# Reading a nanobody interface, side chain by side chain

Our target is dihydrodipicolinate reductase from Alphaproteobacteria, possibly just one domain of it: MIIQLAAALLLQSMATDTLVDNALLVSGPEGAYTVFFEEDGTYTTNVGVAGNWHVDGDQFCVERETGAANCQPLIADLAIGNSWTGQNANGDDVTFTLIARE

And here is our starting nanobody: QVQLVESGGGLVQAGGSLRLSCAASGYTEDIAVMGWFRQAPGKEREGVAAMILRDGRTLYADSVKGRFTISRDKGKNTVYLQMDSLKPEDTATYYCAALIVYSLIDFRLQWGQGTQVTVSS

Structure prediction before any mutation:
């Protein structure tokens, strides 16, 4: 119980650190944009959207300044170049790719 | 729904100027970026200029830097493209575009119908 809880807390901290050190490319059928996570729990994007974020177990959640929270899955192997998918409201694939900060 | 209406295209001689306008109407609250693309016959559509509406940052294609200026009206979702020192290679259909971001995963690129710019020698 305590060891399993400690392992979960370490995984959450490592995912948070990895997201902060890098950037997240969000790609859909009509374009892409990049999300920059900050250690203070804020995020920005290269398109002017901003808000707050956190990791919740095996998900990451963003809360826009004027909108509802949106939570999406994280892959277990969170490393530069790895990607995974979610689906938008229309059922189209949206791809998340971890990339280096530039 | 967001509608984009371009105006200001036309025929101009090389070295001349034109100013394009793009007015956004409808549900404009979630527009994050407005900008201009162009497409010449037989070529792919390419980005020309864009403005991030929240803070006014601008981006330009290298081919137009120093000649084209994107701007907006205060408090409005109307953007302009001032095109100076026009060259024949600037001849294209110019499209206004708006990136609308509803959520992390729900975003779309809305297009205008385009306006023709023709630069003669």
């Amino acid at each position: 119980m305590i060891i399993q809880l400690a392992a979960a807390l370490l995984l959450q901290s490592m995912a948070t650190d990895t997201l902060v050190d890098n950037a997240l490319l969000v790609s859909g059928p009509e374009g892409a944009y990049t999300v920059f996570f900050e250690e203070d729990g804020t995020y920005t994007t290269n398109v002017g959207v901003a808000g707050n974020w956190h990791v919740d177990g095996d998900q990451f959640c963003v809360e826009r300044e004027t909108g509802a929270a949106n939570c999406q899955p994280l892959i277990a192997d969170l490393a530069i170049g790895n990607s995974w998918t979610g689906q938008n409201a229309n059922g189209d694939d949206v791809t998340f790719t971890l990339i280096a900060r530039e | 729904q967001v509608q984009l209406v371009e105006s200001g295209g036309g025929l101009v001689q090389a070295g001349g100027s034109l100013r394009l306008s793009c007015a956004a109407s409808g549900y404009t609250e979630d527009i994050a970026v407005m900008g201009w693309f162009r497409q010449a016959p037989g070529k792919e559509r390419e980005g020309v200029a864009a403005m991030i509406l929240r803070d006014g940052r601008t981006l330009y294609a290298d081919s137009v830097k120093g000649r084209f200026t994107i701007s907006r009206d205060k408090g409005k979702n109307t953007v302009y493209l001032q095109m100076d020192s026009l060259k024949p290679e600037d001849t294209a259909t110019y499209y206004c575009a708006a990136l609308i971001v509803y959520s992390l995963i729900d975003f779309r690129l809305q297009w205008g119908q385009g306006t023709q710019v023709t630069v003669s020698s």

The site is a face of β-strands and adjoining loops. The nanobody's CDR3 lies across target residues including Tyr33, Val62 and Phe96, while CDR1 and CDR2 meet the area around target Val47. We number each chain sequentially, without an antibody scheme.

Keep in mind that every structure and binding effect here is computed, and none is measured. Each design mutates the nanobody and is compared with the best so far, the working design.

## 1. I105W

We begin in CDR3, where Ile105 rests against target Gln72, Asn88, Val94 and Phe96. With tryptophan, the design ranks worse. The ring hydrogen-bonds to target Asn70 but leaves Asn88 and Val94, and binder Leu104 shifts off target Phe60, Asn70 and Phe96. The extra bulk probably displaces that neighbor.

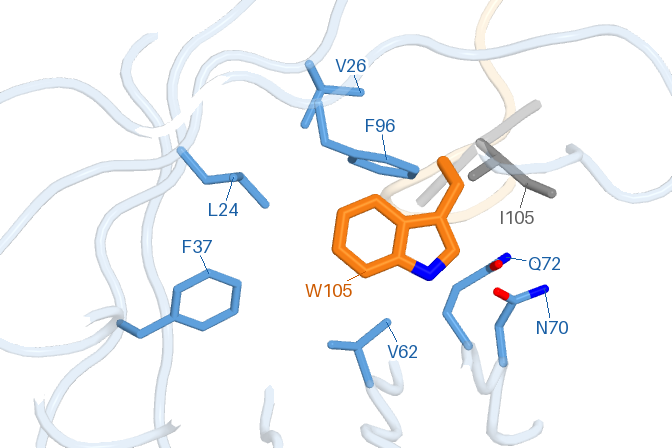
I105W near target Asn70, Gln72 and Phe96, with the old side chain gray, the new one orange and target residues blue. Throughout, dashed lines are the polar contacts of just the one model drawn; the text follows the consensus of the predictions, so the two can differ.

## 2. L104Y/F107W

Leu104 sits among target Phe60, Val62, Asn70 and Phe96, with a backbone hydrogen bond to Tyr33. Phe107 covers target Val26, Gly28, Gly31 and Tyr33. Enlarging both is predicted to impair binding severely. No reliable pose emerges. Crowding is plausible, but we cannot say which mutation matters.

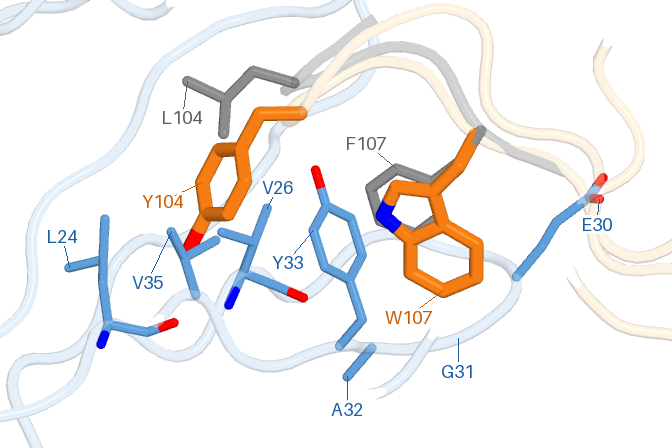
L104Y/F107W laid onto the earlier pose, near target Val26, Gly31 and Tyr33.

## 3. Y102E

Tyr102 hydrogen-bonds to target Arg64 through its backbone. Put glutamate here and the predicted effect is positive, so this becomes the working design. The backbone bond remains and no salt bridge appears. The contacts don't explain the gain, though a negative charge near arginine may help.

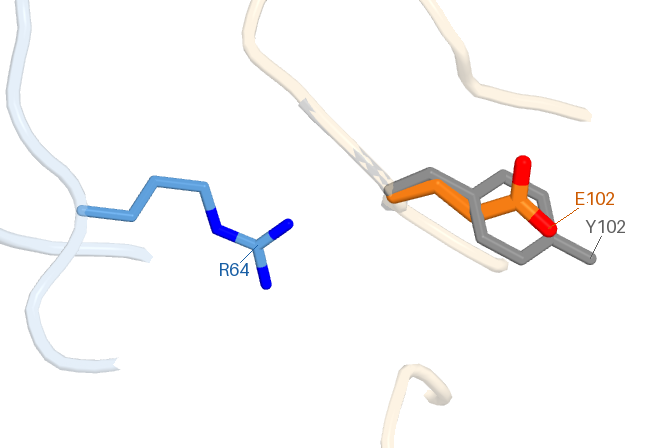
Y102E beside target Arg64.

## 4. S103T/L104R

Ser103 only brushes target Tyr33, Arg64 and Asn70, while Leu104 occupies its largely hydrophobic pocket. This design is expected to be a much weaker binder. Its placement on the target is uncertain. Burying arginine's charge is the likely problem, although the mutations come together.

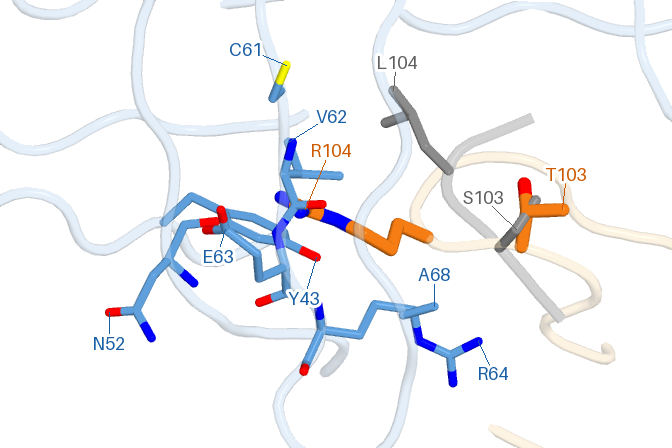
S103T/L104R laid onto the earlier pose, near target Tyr43, Val62 and Arg64.

## 5. L99H

Now take Leu99, which leans on target Val47. Histidine ranks far worse. It merely grazes target Ala32, Tyr33 and Val47, suggesting that a polar ring cannot replace the hydrophobic contact.

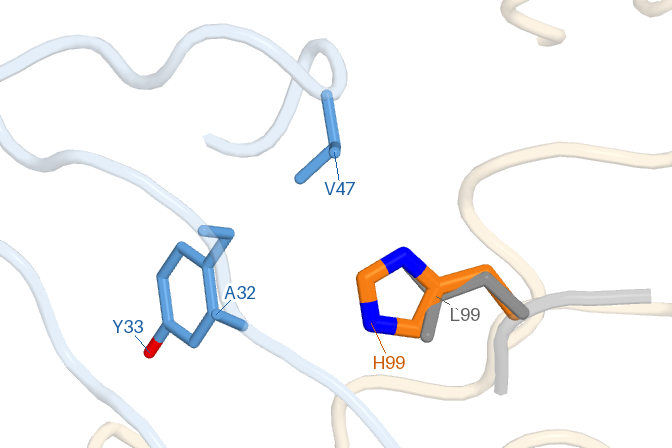
L99H near target Ala32, Tyr33 and Val47.

## 6. S103T/I105V

Here the lightly engaged Ser103 gains a methyl group, while Ile105, against target Gln72, Asn88, Val94 and Phe96, loses one. The pair is predicted to improve binding, and we carry both forward. Their partners stay the same, so contacts offer no explanation, and neither mutation can take the credit alone.

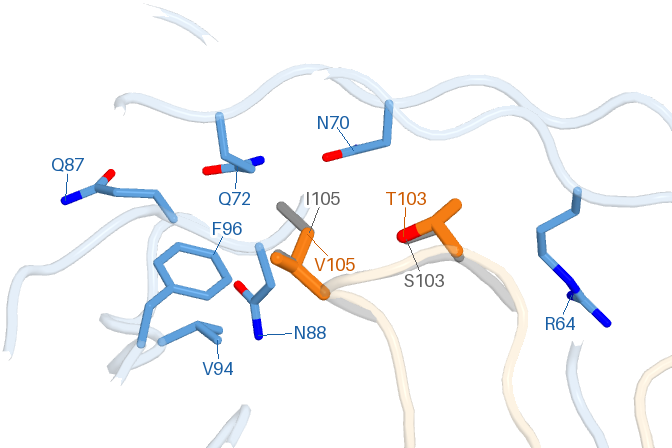
S103T/I105V near target Arg64, Asn70, Val94 and Phe96.

## 7. R54E

Over in CDR2, Arg54 forms a salt bridge with target Glu65. Reversing its charge leaves the ranking about the same, and we keep arginine. Glu54 rests on target Gly48 instead. Apparently the bridge contributes little.

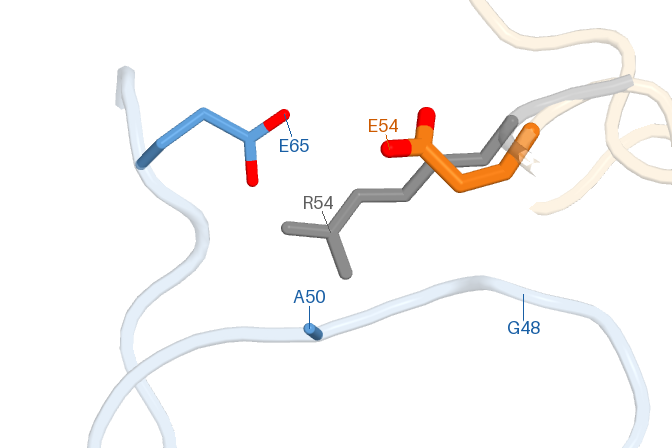
R54E near target Gly48, Ala50 and Glu65.

## 8. V101I

Val101 touches target Val49, and its backbone bonds to Arg64. With isoleucine, the predicted effect is neutral, so valine stays. The longer side chain also reaches target Tyr33 and Val47. Notice that added contact need not mean a better design.

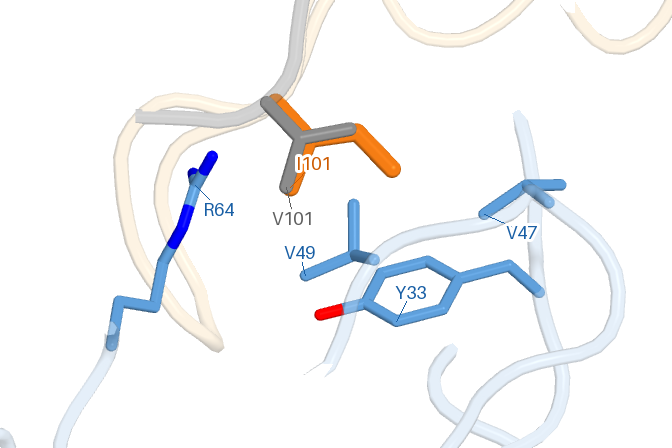
V101I among target Tyr33, Val47, Val49 and Arg64.

## 9. I52Y

In the working design, Ile52 skims target Asn46, Val47 and Gly48. Tyrosine is expected to make a far weaker binder. It meets Val47 and hydrogen-bonds to the Asn46 backbone, but binder Glu102 loses its backbone bond to target Arg64. Accommodating the ring may pull CDR3 out of position.

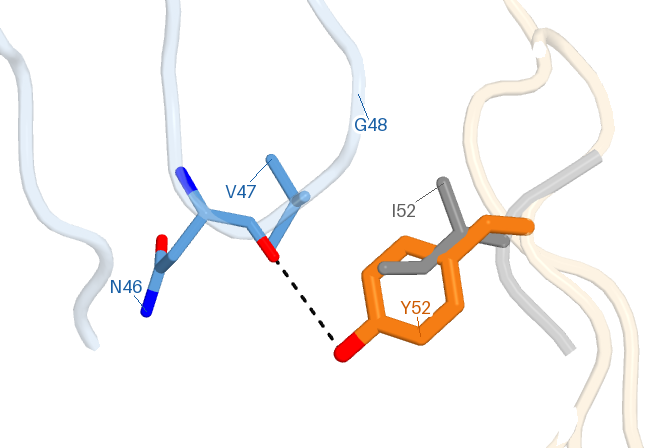
I52Y beside target Asn46, Val47 and Gly48.

## 10. R54T

Back to Arg54 and its bridge to target Glu65. Threonine brings no appreciable predicted change and is not kept. Like glutamate, it settles against target Gly48, again suggesting that the bridge is dispensable.

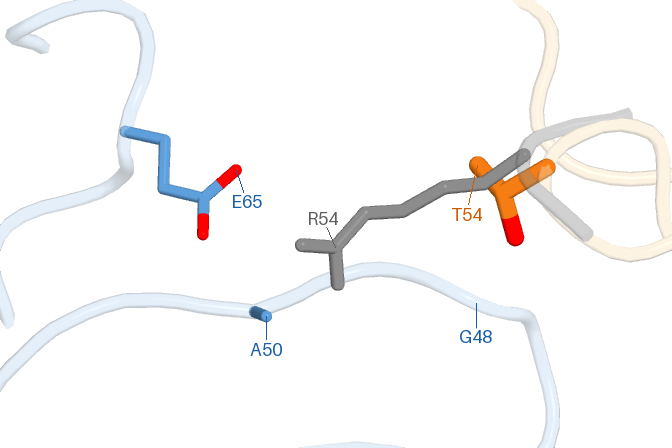
R54T near target Gly48, Ala50 and Glu65.

## 11. F107M

Phe107 spreads over target Val26, Gly28, Gly31 and Tyr33. For methionine, the predicted effect is negative. It holds Gly31 and Tyr33 but gives up Val26 and Gly28. Glycines leave backbone exposed, and a flat ring probably covers that surface better than a flexible chain.

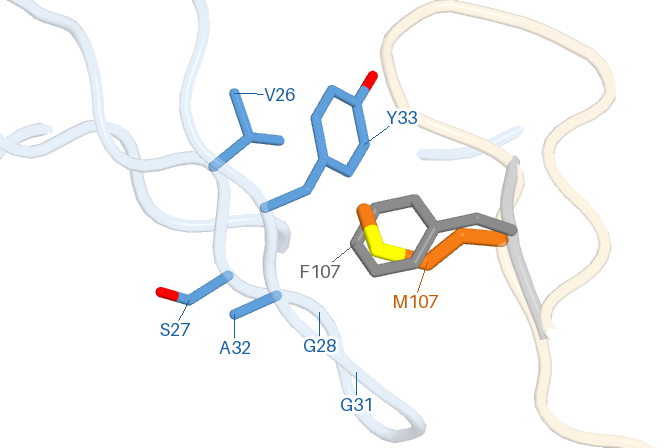
F107M over target Val26, Gly28, Gly31 and Tyr33.

## 12. V105D

Val105 nestles against target Gln72, Asn88, Val94 and Phe96. Aspartate, similar in size but charged, ranks far worse. It hydrogen-bonds to Gln72 and stays against Val94 and Phe96. That bond probably cannot repay the cost of stripping water from a carboxylate.

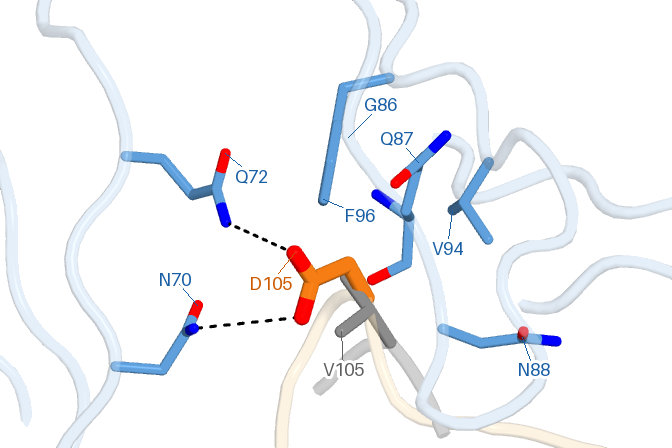
V105D among target Gln72, Val94 and Phe96.

## 13. L109Y

Leu109 makes a backbone hydrogen bond to target Glu30. Tyrosine ranks about level, and leucine stays. The bond survives, as we might expect when the side chain plays no part in it.

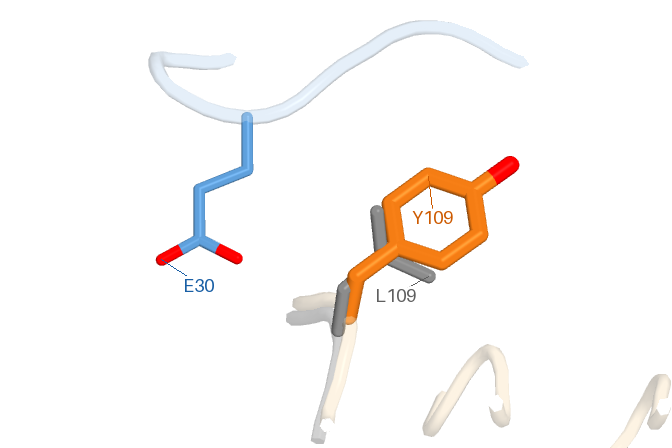
L109Y beside target Glu30.

## 14. I52F

We return to Ile52, at the fringe of target Asn46, Val47 and Gly48. Phenylalanine is predicted to impair binding. It does press against Val47, so the contacts don't explain the decline. Together with tyrosine, it suggests that aromatic bulk fits poorly here.

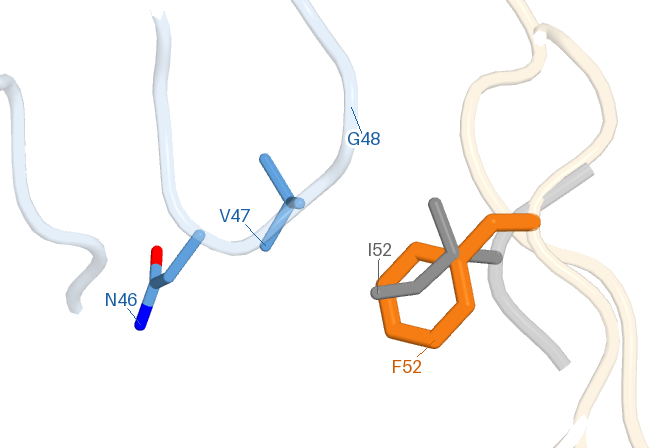
I52F beside target Asn46, Val47 and Gly48.

## 15. L99F

Leu99, you'll recall, contacts target Val47. With phenylalanine we have an expected stronger binder and a new working design. The ring reaches both Tyr33 and Val47 on the target. Binder Ala32, Phe107 and Arg108 also gain contact with target Val47, Val94 and Glu30, respectively. A larger nonpolar group seems to fill this space and help seat the loops.

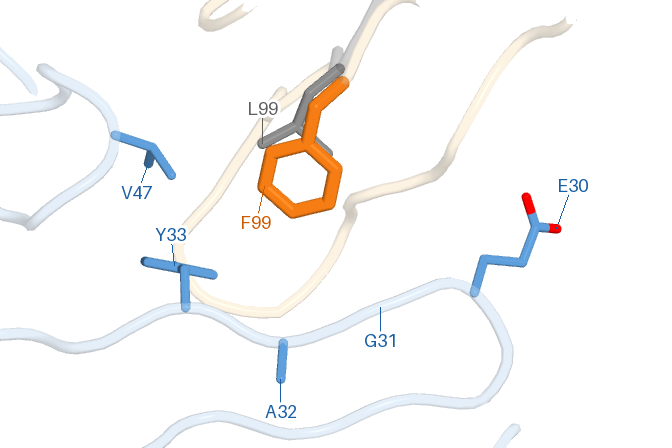
L99F near target Ala32, Tyr33 and Val47.

## 16. F99Y

What about adding a hydroxyl to Phe99, between target Tyr33 and Val47? The design ranks worse. Tyrosine hydrogen-bonds to the backbone of target Ala32 but loses the packing against Tyr33. As with histidine, polarity appears to suit this spot poorly.

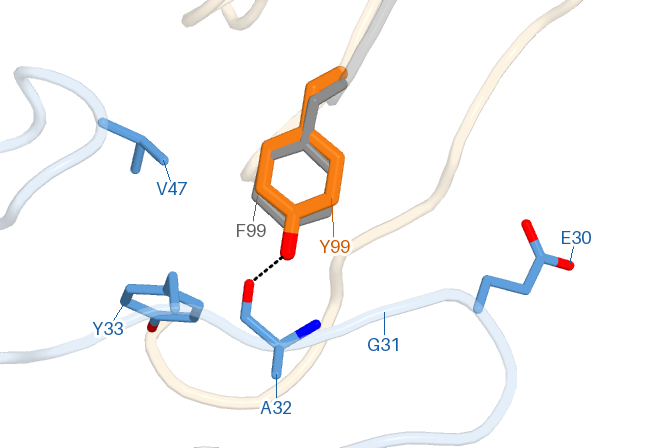
F99Y near target Ala32, Tyr33 and Val47.

## 17. R108G

Arg108 lies against target Glu30. Removing its side chain leaves predicted binding essentially unchanged, and we retain arginine. Glycine hardly reaches Glu30, so that contact seems to matter little.

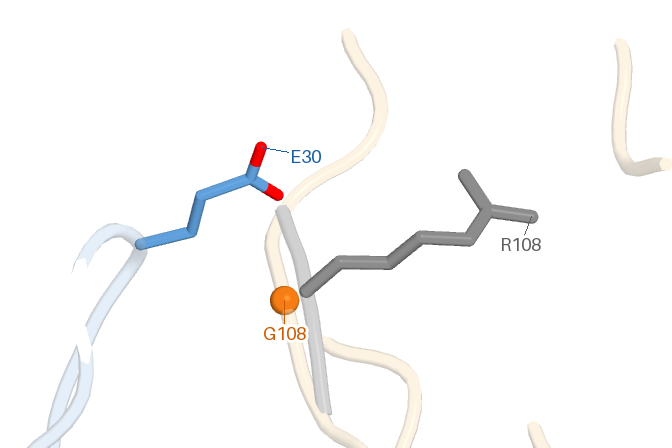
R108G beside target Glu30.

## 18. V105G/F107Y

Val105 now contacts target Gln72, Gln87, Asn88, Val94 and Phe96, while Phe107 spans Val26, Ser27, Gly28, Gly31, Tyr33 and Val94. The predicted effect of this pair is strongly negative. Tyr107 hydrogen-bonds to the backbones of target Gly28 and Gly31, but Gly105 leaves its pocket nearly empty, and binder Glu102 loses its bond to target Arg64. The cavity and a looser loop are plausible causes, though we cannot separate the mutations.

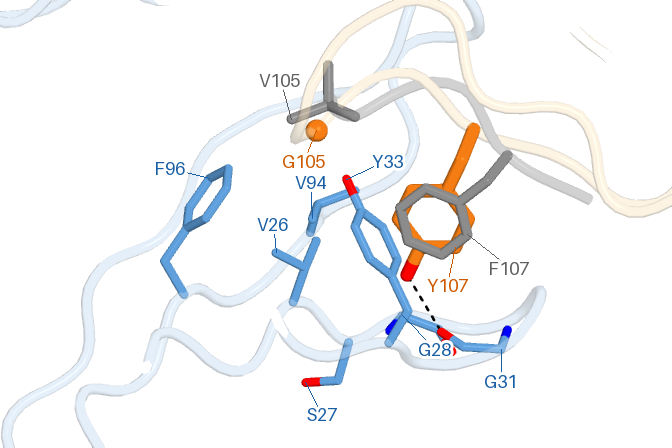
V105G/F107Y near target Gly28, Gly31, Val94 and Phe96.

## 19. F99V/D106Y

Phe99 sits against target Tyr33 and Val47. Asp106 touches target Asn88 and hydrogen-bonds to the Ala89 backbone. This combination ranks far worse. The complex cannot be modelled with confidence. Lost packing, a lost hydrogen bond, or both could be responsible.

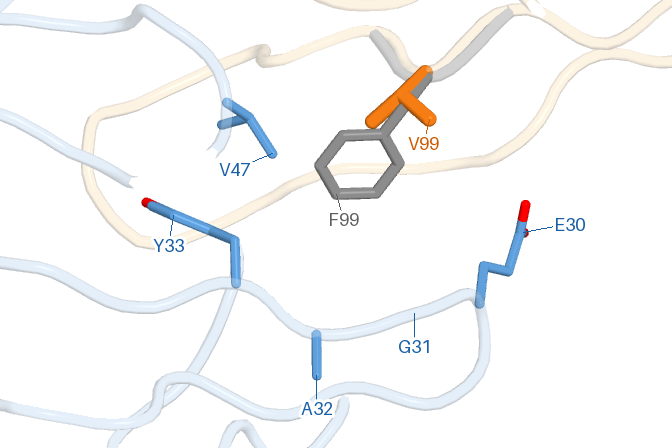
F99V laid onto the earlier pose, near target Ala32, Tyr33 and Val47.

## The resulting design

The best design overall carries L99F/Y102E/S103T/I105V: QVQLVESGGGLVQAGGSLRLSCAASGYTEDIAVMGWFRQAPGKEREGVAAMILRDGRTLYADSVKGRFTISRDKGKNTVYLQMDSLKPEDTATYYCAAFIVETLVDFRLQWGQGTQVTVSS

It ranks far better than the start, with a confidently predicted interface that also includes a salt bridge from binder Asp30 to target Arg64.

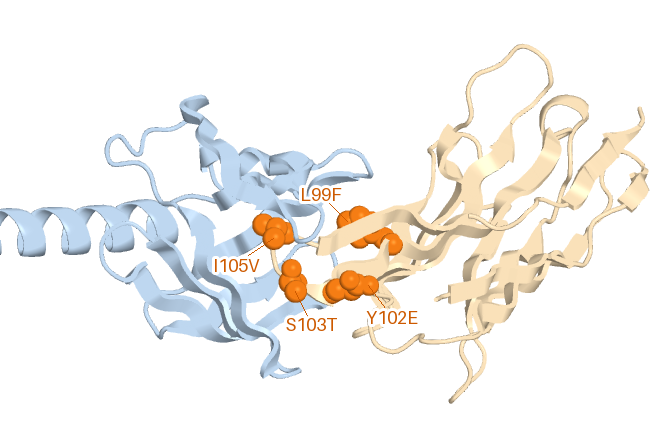
The final complex, with the target pale blue, the binder pale orange and side chains that differ from the start as orange spheres.

## What this target wants

So what do the predictions favor? Above all, a CDR3 with well-fitted nonpolar side chains. They favor phenylalanine at 99 against target Tyr33 and Val47, a compact branched residue at 105 against target Val94 and Phe96, and phenylalanine at 107 over target Gly28 and Gly31. Keep Leu104 in the pocket by target Phe60 and Val62, and keep Asp106, remembering that both were changed only alongside other mutations.

Near target Arg64, the predictions favor glutamate at 102 and intact backbone bonds from 101 and 102. Threonine at 103 is supported only together with Val105. Binder positions 54, 101, 108 and 109 tolerate the substitutions tried.

Avoid aromatic rings at 52, polar rings at 99, and great bulk or a negative charge at 105. And be wary of trading hydrophobic fit for a hydrogen bond: in these predictions, a new bond repeatedly comes with a design that ranks worse.